# Nanobody design against a Pedobacter intein-encoded DNA endonuclease-like protein

The target was an intein-encoded DNA endonuclease-like protein from Pedobacter, possibly a single domain of it.

Target sequence: MSNATSLPFEICTKVISEVEVGEVVANLGKILEIEEAPQAYCLVIERLGEKQVIKFEKHTLLILISNENVIHMNMEGEI

Starting nanobody (numbered sequentially, not by an antibody scheme): QVQLQESGGGLVQAGGSLRLSCAASGRTSSIRLMAWFRQTPGKEREFVAAIIWSNGSTLYADSVKGRLTISRGNAKNTVSLQMNVLKPDDTAVYYCAALATDGDLKKTYWGQGTQVTVSS

Modelled complex:
Amino acid sequence: MSNATSLPFEICTKVISEVEVGEVVANLGKILEIEEAPQAYCLVIERLGEKQVIKFEKHTLLILISNENVIHMNMEGEI
Amino acid sequence: QVQLQESGGGLVQAGGSLRLSCAASGRTSSIRLMAWFRQTPGKEREFVAAIIWSNGSTLYADSVKGRLTISRGNAKNTVSLQMNVLKPDDTAVYYCAALATDGDLKKTYWGQGTQVTVSS
Repeated sequence: MSNATSLPFEICTKVISEVEVGEVVANLGKILEIEEAPQAYCLVIERLGEKQVIKFEKHTLLILISNENVIHMNMEGEI
Repeated sequence: QVQLQESGGGLVQAGGSLRLSCAASGRTSSIRLMAWFRQTPGKEREFVAAIIWSNGSTLYADSVKGRLTISRGNAKNTVSLQMNVLKPDDTAVYYCAALATDGDLKKTYWGQGTQVTVSS
């Protein structure tokens, strides 16, 4: 018995200026569009089948999830 | 608008345990996620663990999975990091972080850090 079967999951962090379309943000969802504005970043995210626009301060650190099996989990609730 | 304060750091022998705590104050109703990061001199901050506020889901770095546990603390707006079977490699300054809202913008808030030193 070991933890080897849980090892494929990958979590990384990026400053918002470095995120890319297609990446999944913890609690928020998959990035569909990115718009940089003078005072903010605006992300269009897909969460639970719906699109939402979220504004971030330019130096925000985001936690990204790359494991497909984990991405589906626990996107319910407020953002 | 959110202030974070870590506590519980210290010196412990390898194989030992520590429990860190982070208390949030200020505009805490906007907190959506809290996390622990750690940093050793000369390196970038490394993600350790996170908890999603709305549903309690947890995320862990592979290097700490099974040994470190993030949970909501007993006090309101508090998270804890239970650290078991500590290794010298776990020596670092541990920072609490929160993703919350300032006005209509989401942003990351940081605590001041607490030192954990694991001696061999």

All structures and binding effects here were computed rather than measured, and may be mistaken.

## Round 1: R32T and A50L

R32T in CDR1 and A50L in CDR2 were together predicted to weaken binding, so the starting design remained the reference. R32 had formed a salt bridge with target E78 and lain against target I79, and the short, neutral threonine kept only the I79 contact. L50 reached target I63 better than alanine had, but binder L33 lost that residue, and binder F47 and L59 lost target T13 and I65. The larger side chain may have displaced its neighbors.

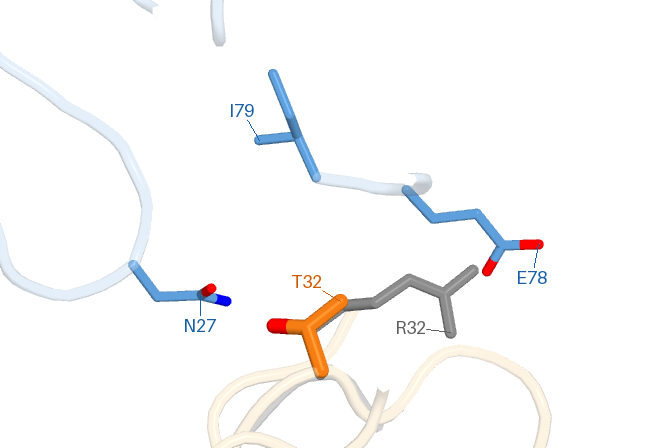
R32T with target N27, E78 and I79, showing the old side chain in gray, the new one in orange and the target in blue. In every panel, a dashed line is a polar contact in that particular model; some don't hold up in repeat predictions, and the text doesn't count them.

## Round 2: L59R and L105R

With L59R in CDR2 and L105R in CDR3, predicted affinity was much lower. L59 had rested on the hydrophobic target residues I11 and I65, and L105 on target K55, F56 and E57. The variant could not be placed reliably on the target. Putting a charge where leucine covered nonpolar surface is a plausible cause at either site.

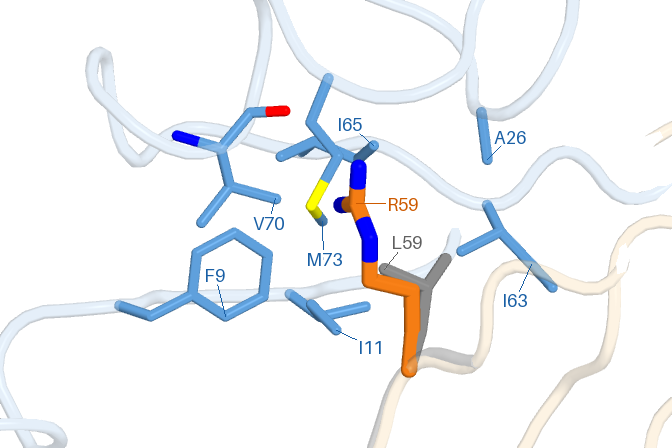
L59R laid onto the reference pose, near target I11, I63 and I65.

## Round 3: S57L and K107Y

The combination of S57L in CDR2 and K107Y in CDR3 was predicted to be very harmful. S57 had only grazed target N74, while K107 had lain against target E57. No dependable binding mode emerged. Both edits added bulk, and tyrosine also removed a positive charge beside an acidic residue, but their effects could not be separated.

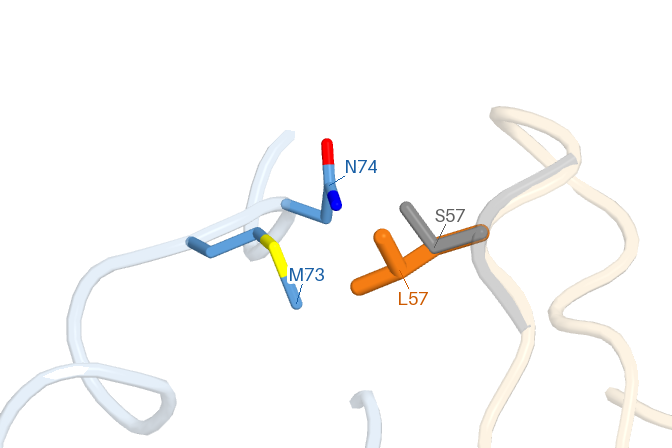
S57L overlaid on the reference pose, with target M73 and N74.

## Round 4: A35F and T108L

A35F in CDR1 and T108L in CDR3 were predicted to destabilize the complex severely. A35 had sat at the edge of contact with target I63, and T108 had hydrogen-bonded to the backbone of target L61. The variant's position was uncertain. A phenyl ring may not fit in the space of an alanine, and leucine lacks threonine's hydrogen-bonding hydroxyl.

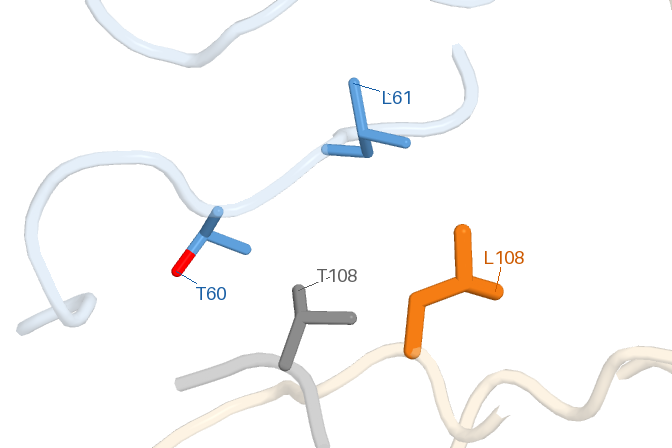
T108L beside target T60 and L61.

## Round 5: L59Y and L99T

For L59Y with the CDR3 edit L99T, the predicted effect was strongly negative. L99 had made only marginal contact with target T60, whereas L59 had covered target I11 and I65. With no trustworthy model of the complex, the cause stayed open. Tyrosine may be too large for the isoleucine patch, or threonine too small and polar to replace L99.

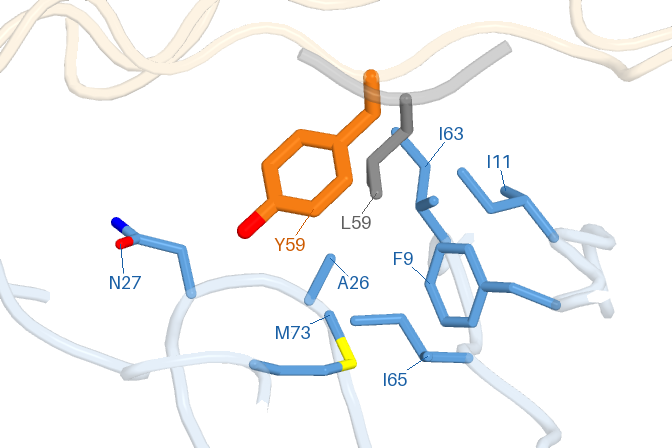
L59Y among target residues including I11, I63 and I65.

## Round 6: R32Y and L99D

Pairing R32Y with L99D was predicted to weaken binding greatly. Y32 gave up arginine's contacts with target E78 and I79 and only brushed target N27, while D99 found no lasting partner. The nanobody shifted on the target, and binder L59 came away from target I65. A carboxylate with nothing to pair with may have contributed to the shift.

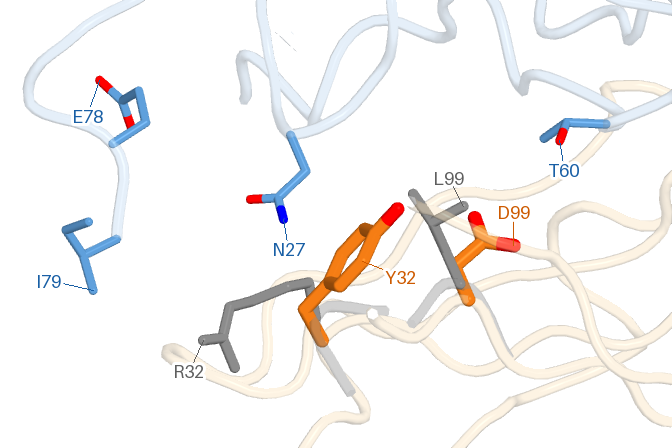
R32Y and L99D with target N27, T60, E78 and I79.

## Round 7: D104N and L105F

The adjacent CDR3 edits D104N and L105F gave a far lower predicted affinity. In the reference, D104 formed a salt bridge with target K55, and L105 lay along target K55 to E57. The variant had no well-defined placement. Asparagine keeps aspartate's shape but not its charge, so losing the ion pair could have mattered, as could the larger ring next door.

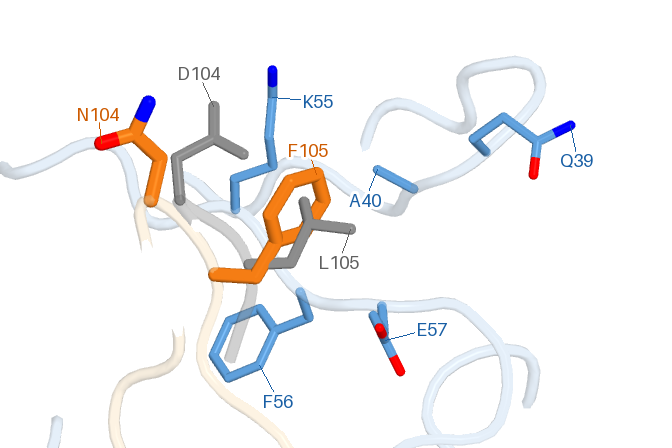
L105F and D104N near target K55, F56 and E57.

## Round 8: L59Y and K107R

L59Y, this time with K107R, was predicted to be highly destabilizing. The reference contacts, L59 with target I11 and I65 and K107 with target E57, gave way to an unresolved binding mode. Arginine preserved the positive charge, so either the tyrosine was responsible or position 107 needed more than charge alone.

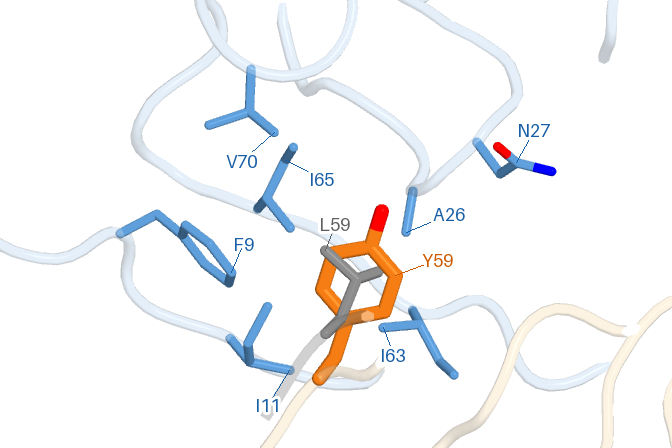
L59Y with target I11, I65, V70 and surrounding residues.

## Round 9: I52N and L99T

The predicted effect of I52N in CDR2 together with L99T was large and negative. I52 had leaned on target N27, and L99 had lightly touched target T60. The variant could not be positioned with any certainty. Both edits swapped a hydrophobic side chain for a polar one, which may have cost packing at the interface or within the nanobody.

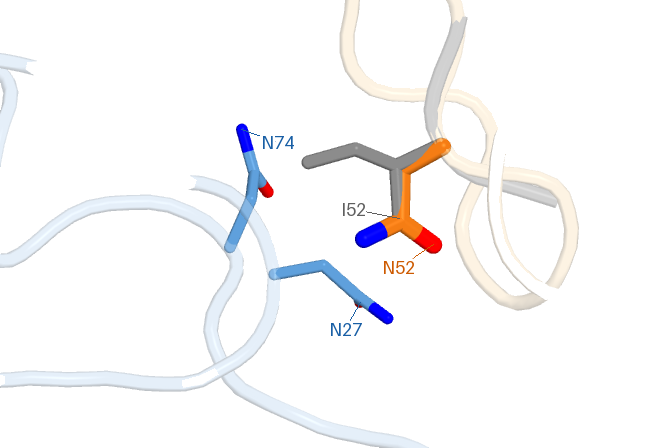
I52N superimposed on the reference pose, with target N27 and N74.

## Round 10: S57V

S57V alone was predicted to strengthen binding, and the variant became the reference. Where serine had just skimmed target N74, valine settled against target M73. Nearby, binder N55 gained a hydrogen bond to the backbone of that methionine. A compact hydrophobic side chain seems to suit this spot. Leucine had been tried here only alongside K107Y, so the size limit remained unknown.

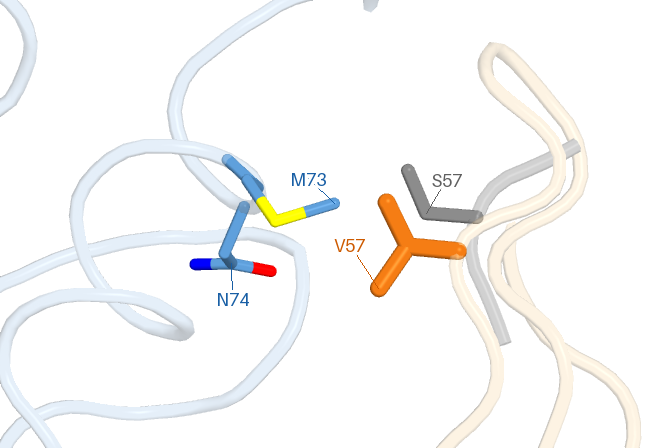
S57V next to target M73 and N74.

## Round 11: L105W and K107R

Introducing L105W and K107R was predicted to do substantial harm. L105 and K107 had both lain against the target stretch around E57, and the variant gave no credible bound arrangement. Enlarging both side chains may have crowded this part of CDR3. K107R had now accompanied a large drop with different partners, which cast suspicion on it without isolating it.

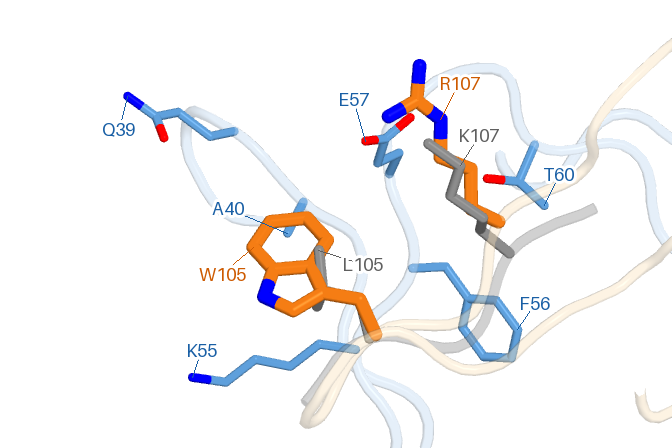
L105W and K107R around target K55, F56, E57 and T60.

## Round 12: I52T and L105F

Predicted affinity fell sharply with I52T and L105F. T52 kept isoleucine's contact with target N27 but not the one with target N74, and binder S54 lost target G77. F105 retained the leucine's contacts and added target A40, yet the salt bridge between binder D104 and target K55 disappeared. The ring may have gained surface at the expense of that ion pair, although the threonine could also explain the drop.

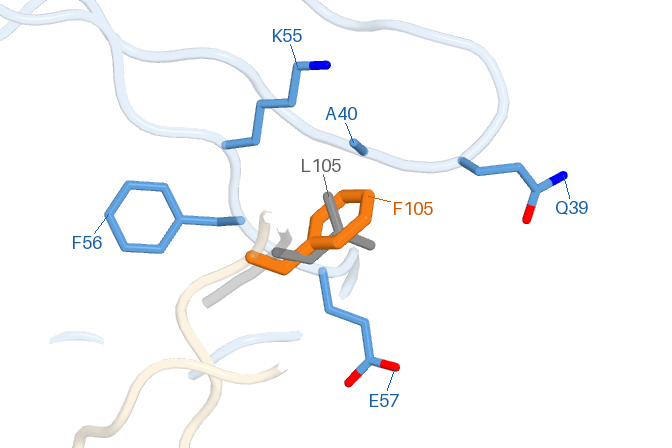
L105F with target Q39, A40, K55, F56 and E57.

## Round 13: K107L

On its own, K107L was predicted to weaken binding drastically. Lysine had lain against target E57, and with leucine there the complex could no longer be modelled reliably. A long, flexible, positive side chain probably complements the glutamate better than a branched hydrocarbon does. This also meant that changing position 107 might have accounted for rounds 3, 8 and 11.

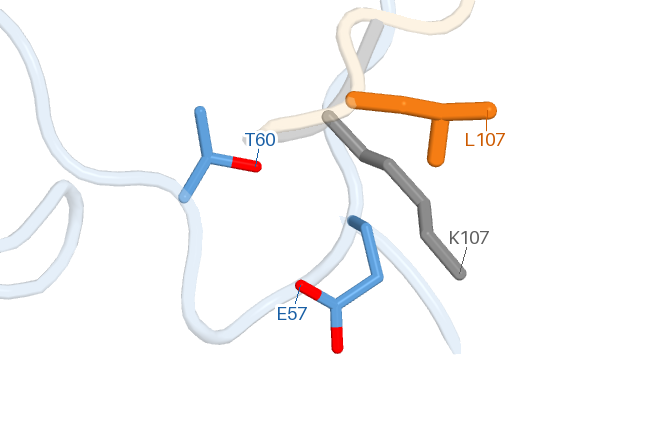
K107L mapped onto the reference pose, near target E57 and T60.

## Round 14: R32N and K106L

R32N and the CDR3 edit K106L were together predicted to be helpful, and both passed into the new reference. N32 left target E78 and I79 for target N27, hydrogen-bonding to it through both side chain and backbone. The E78 salt bridge was evidently dispensable in this setting.

L106 kept lysine's backbone hydrogen bonds to target K55, E57 and T60 and its packing against target I54 and F56, and it added target L28. Those nonpolar neighbors plausibly favor leucine over a charged group, though neither edit was tried alone. The gain came despite binder N55 and V57 losing their contacts with target M73.

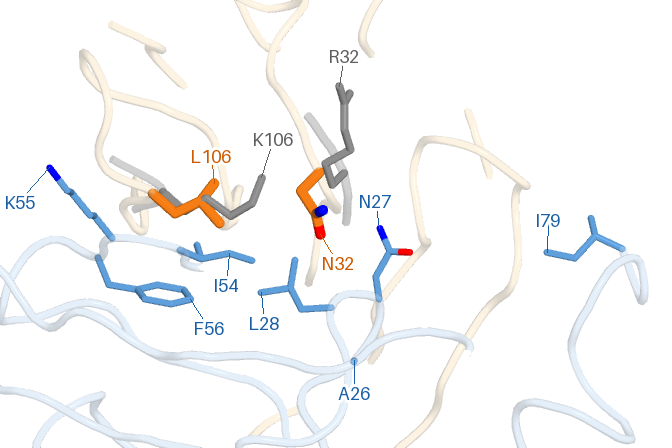
K106L and R32N with target residues including N27, L28, I54 and F56.

## Round 15: L99A

The single edit L99A was predicted to destabilize the complex markedly. L99 had only skirted target L28 and T60, and alanine made no consistent contact. The larger changes were elsewhere: binder L106 lost target L28 and I54, and binder F37 lost target L61. L99 therefore probably supports the surrounding binding surface, which would fit the results with threonine and aspartate.

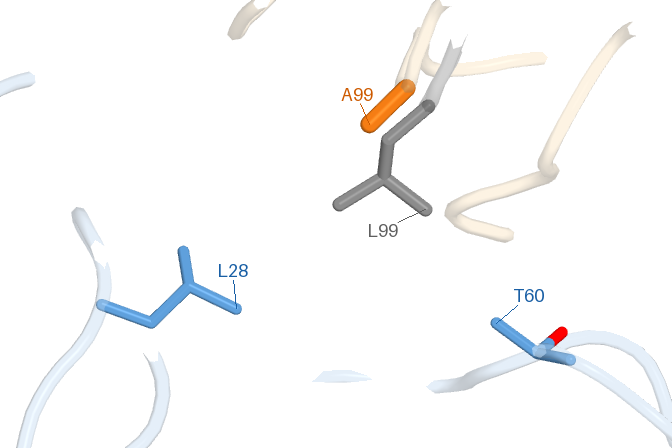
L99A near target L28 and T60.

## Round 16: L33I and I52P

With L33I in CDR1 and I52P, predicted affinity was higher, and this variant took over as the reference. I33 traded leucine's packing on target I63 for glancing contacts with target A26, N27 and I63. P52 stayed against target N27.

Binder N32 switched its side-chain hydrogen bond to the backbone of target N27 and gained target L28, while binder N55 met target G77. Since the edited residues added little contact themselves, the benefit may have come from loop positioning, perhaps with proline stiffening CDR2.

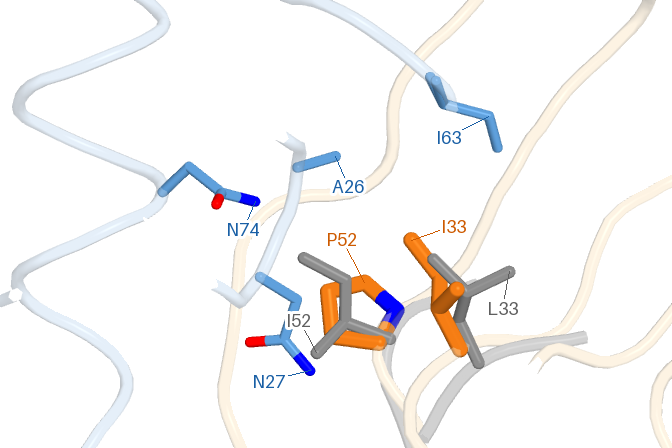
L33I and I52P with target A26, N27, I63 and N74.

## Round 17: P52A and L99F

P52A combined with L99F had a strongly negative predicted effect. A52 kept only a faint contact with target N27, and F99 lay against target I63 instead of target L62, the leucine's partner in this reference. The contacts that binder N32 and N55 had gained in round 16 were lost. Removing the proline may have relaxed CDR2, or the phenyl ring may have pushed its neighbors out of place.

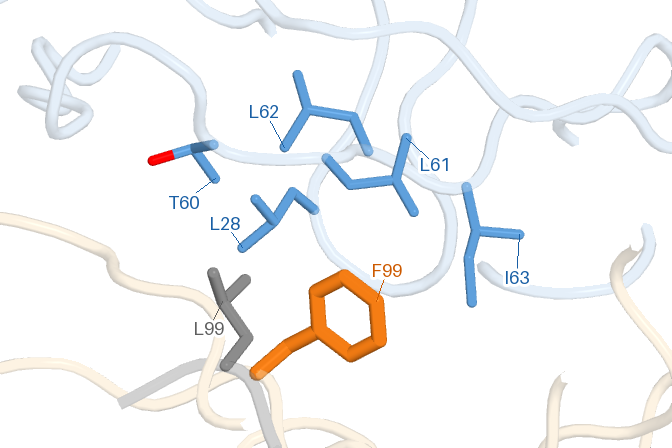
L99F among target L28, T60, L61, L62 and I63.

## Round 18: N55F

The CDR2 edit N55F was predicted to be harmless but no help, and was not kept. Asparagine had touched target G77, whereas phenylalanine found no stable partner. Binder V57 lost its contact with target M73, which had returned in the reference, and a salt bridge between binder K65 and target E10 also went. The neutral result suggests that these contacts were peripheral.

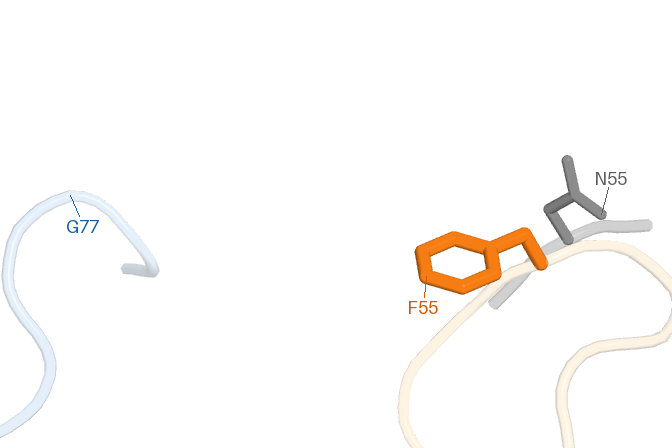
N55F and target G77.

## Round 19: N55H and T108L

N55H with T108L was predicted to weaken binding, leaving the reference unchanged. H55 left target G77 and hardly reached target N27. L108 packed against target L61 and made a backbone hydrogen bond to target T60, but lacked threonine's bond to the L61 backbone. Binder F47 lost target T13, binder L106 lost target L28, and the bridge to target E10 broke, despite some gains around target N27 and I63. As position 55 had tolerated phenylalanine, T108L was the likelier cause.

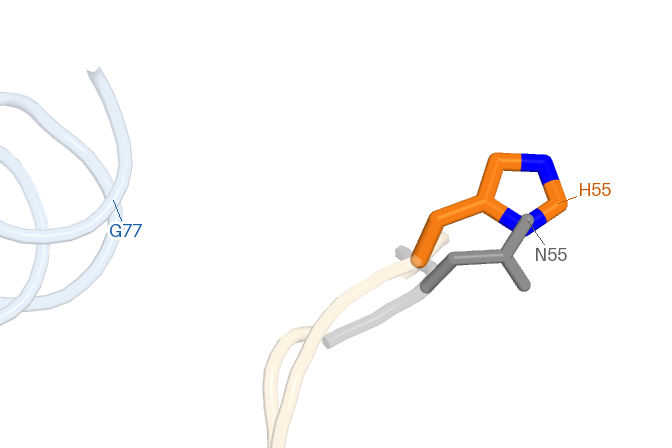
N55H and target G77.

## The final design

The best design was the round 16 variant, carrying R32N, L33I, I52P, S57V and K106L. Its predicted binding was far stronger than that of the starting nanobody, and its interface was modelled with confidence.

Final sequence: QVQLQESGGGLVQAGGSLRLSCAASGRTSSINIMAWFRQTPGKEREFVAAIPWSNGVTLYADSVKGRLTISRGNAKNTVSLQMNVLKPDDTAVYYCAALATDGDLLKTYWGQGTQVTVSS

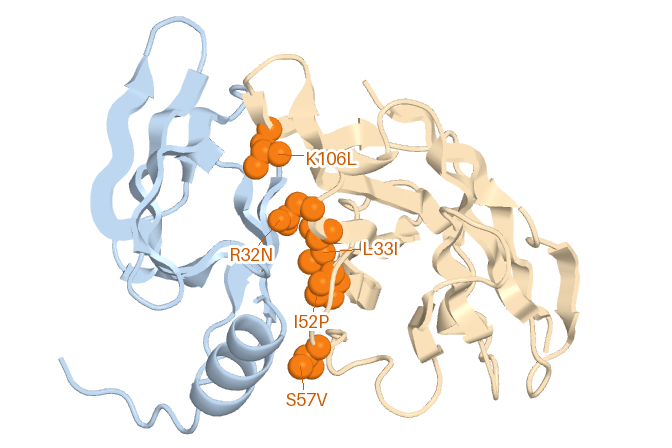
The final complex, with the target in pale blue, the nanobody in pale orange and the side chains that differ from the start as orange spheres.

## What this target wants

The predictions favor a CDR3 that pairs its backbone with the target at K55, E57 and T60, with leucine at binder position 106 facing target L28, I54 and F56. Around it they favor binder D104 opposite target K55, a leucine at 105, lysine at 107 beside target E57, and T108 bonding to the backbone of target L61. The clearest evidence was for binder K107 and the apparently supporting L99, since a single edit at either caused a large predicted loss.

The target's hydrophobic strand surface, including I11, L61, I63 and I65, was covered by binder L59 and the unedited framework aromatics F37, F47 and W110. At the edges, the predictions favor valine at binder position 57 against target M73, and asparagine at 32 and proline at 52 beside target N27, although the last two arrived in paired edits. Binder position 55 appeared tolerant.

The predictions argue against replacing binder L99 or K107. Less certainly, because the edits came in pairs, they disfavor charged or aromatic replacements for binder L59 and L105, added bulk at 35 and 50, polar residues at 52, and removing the D104 charge or the T108 hydroxyl.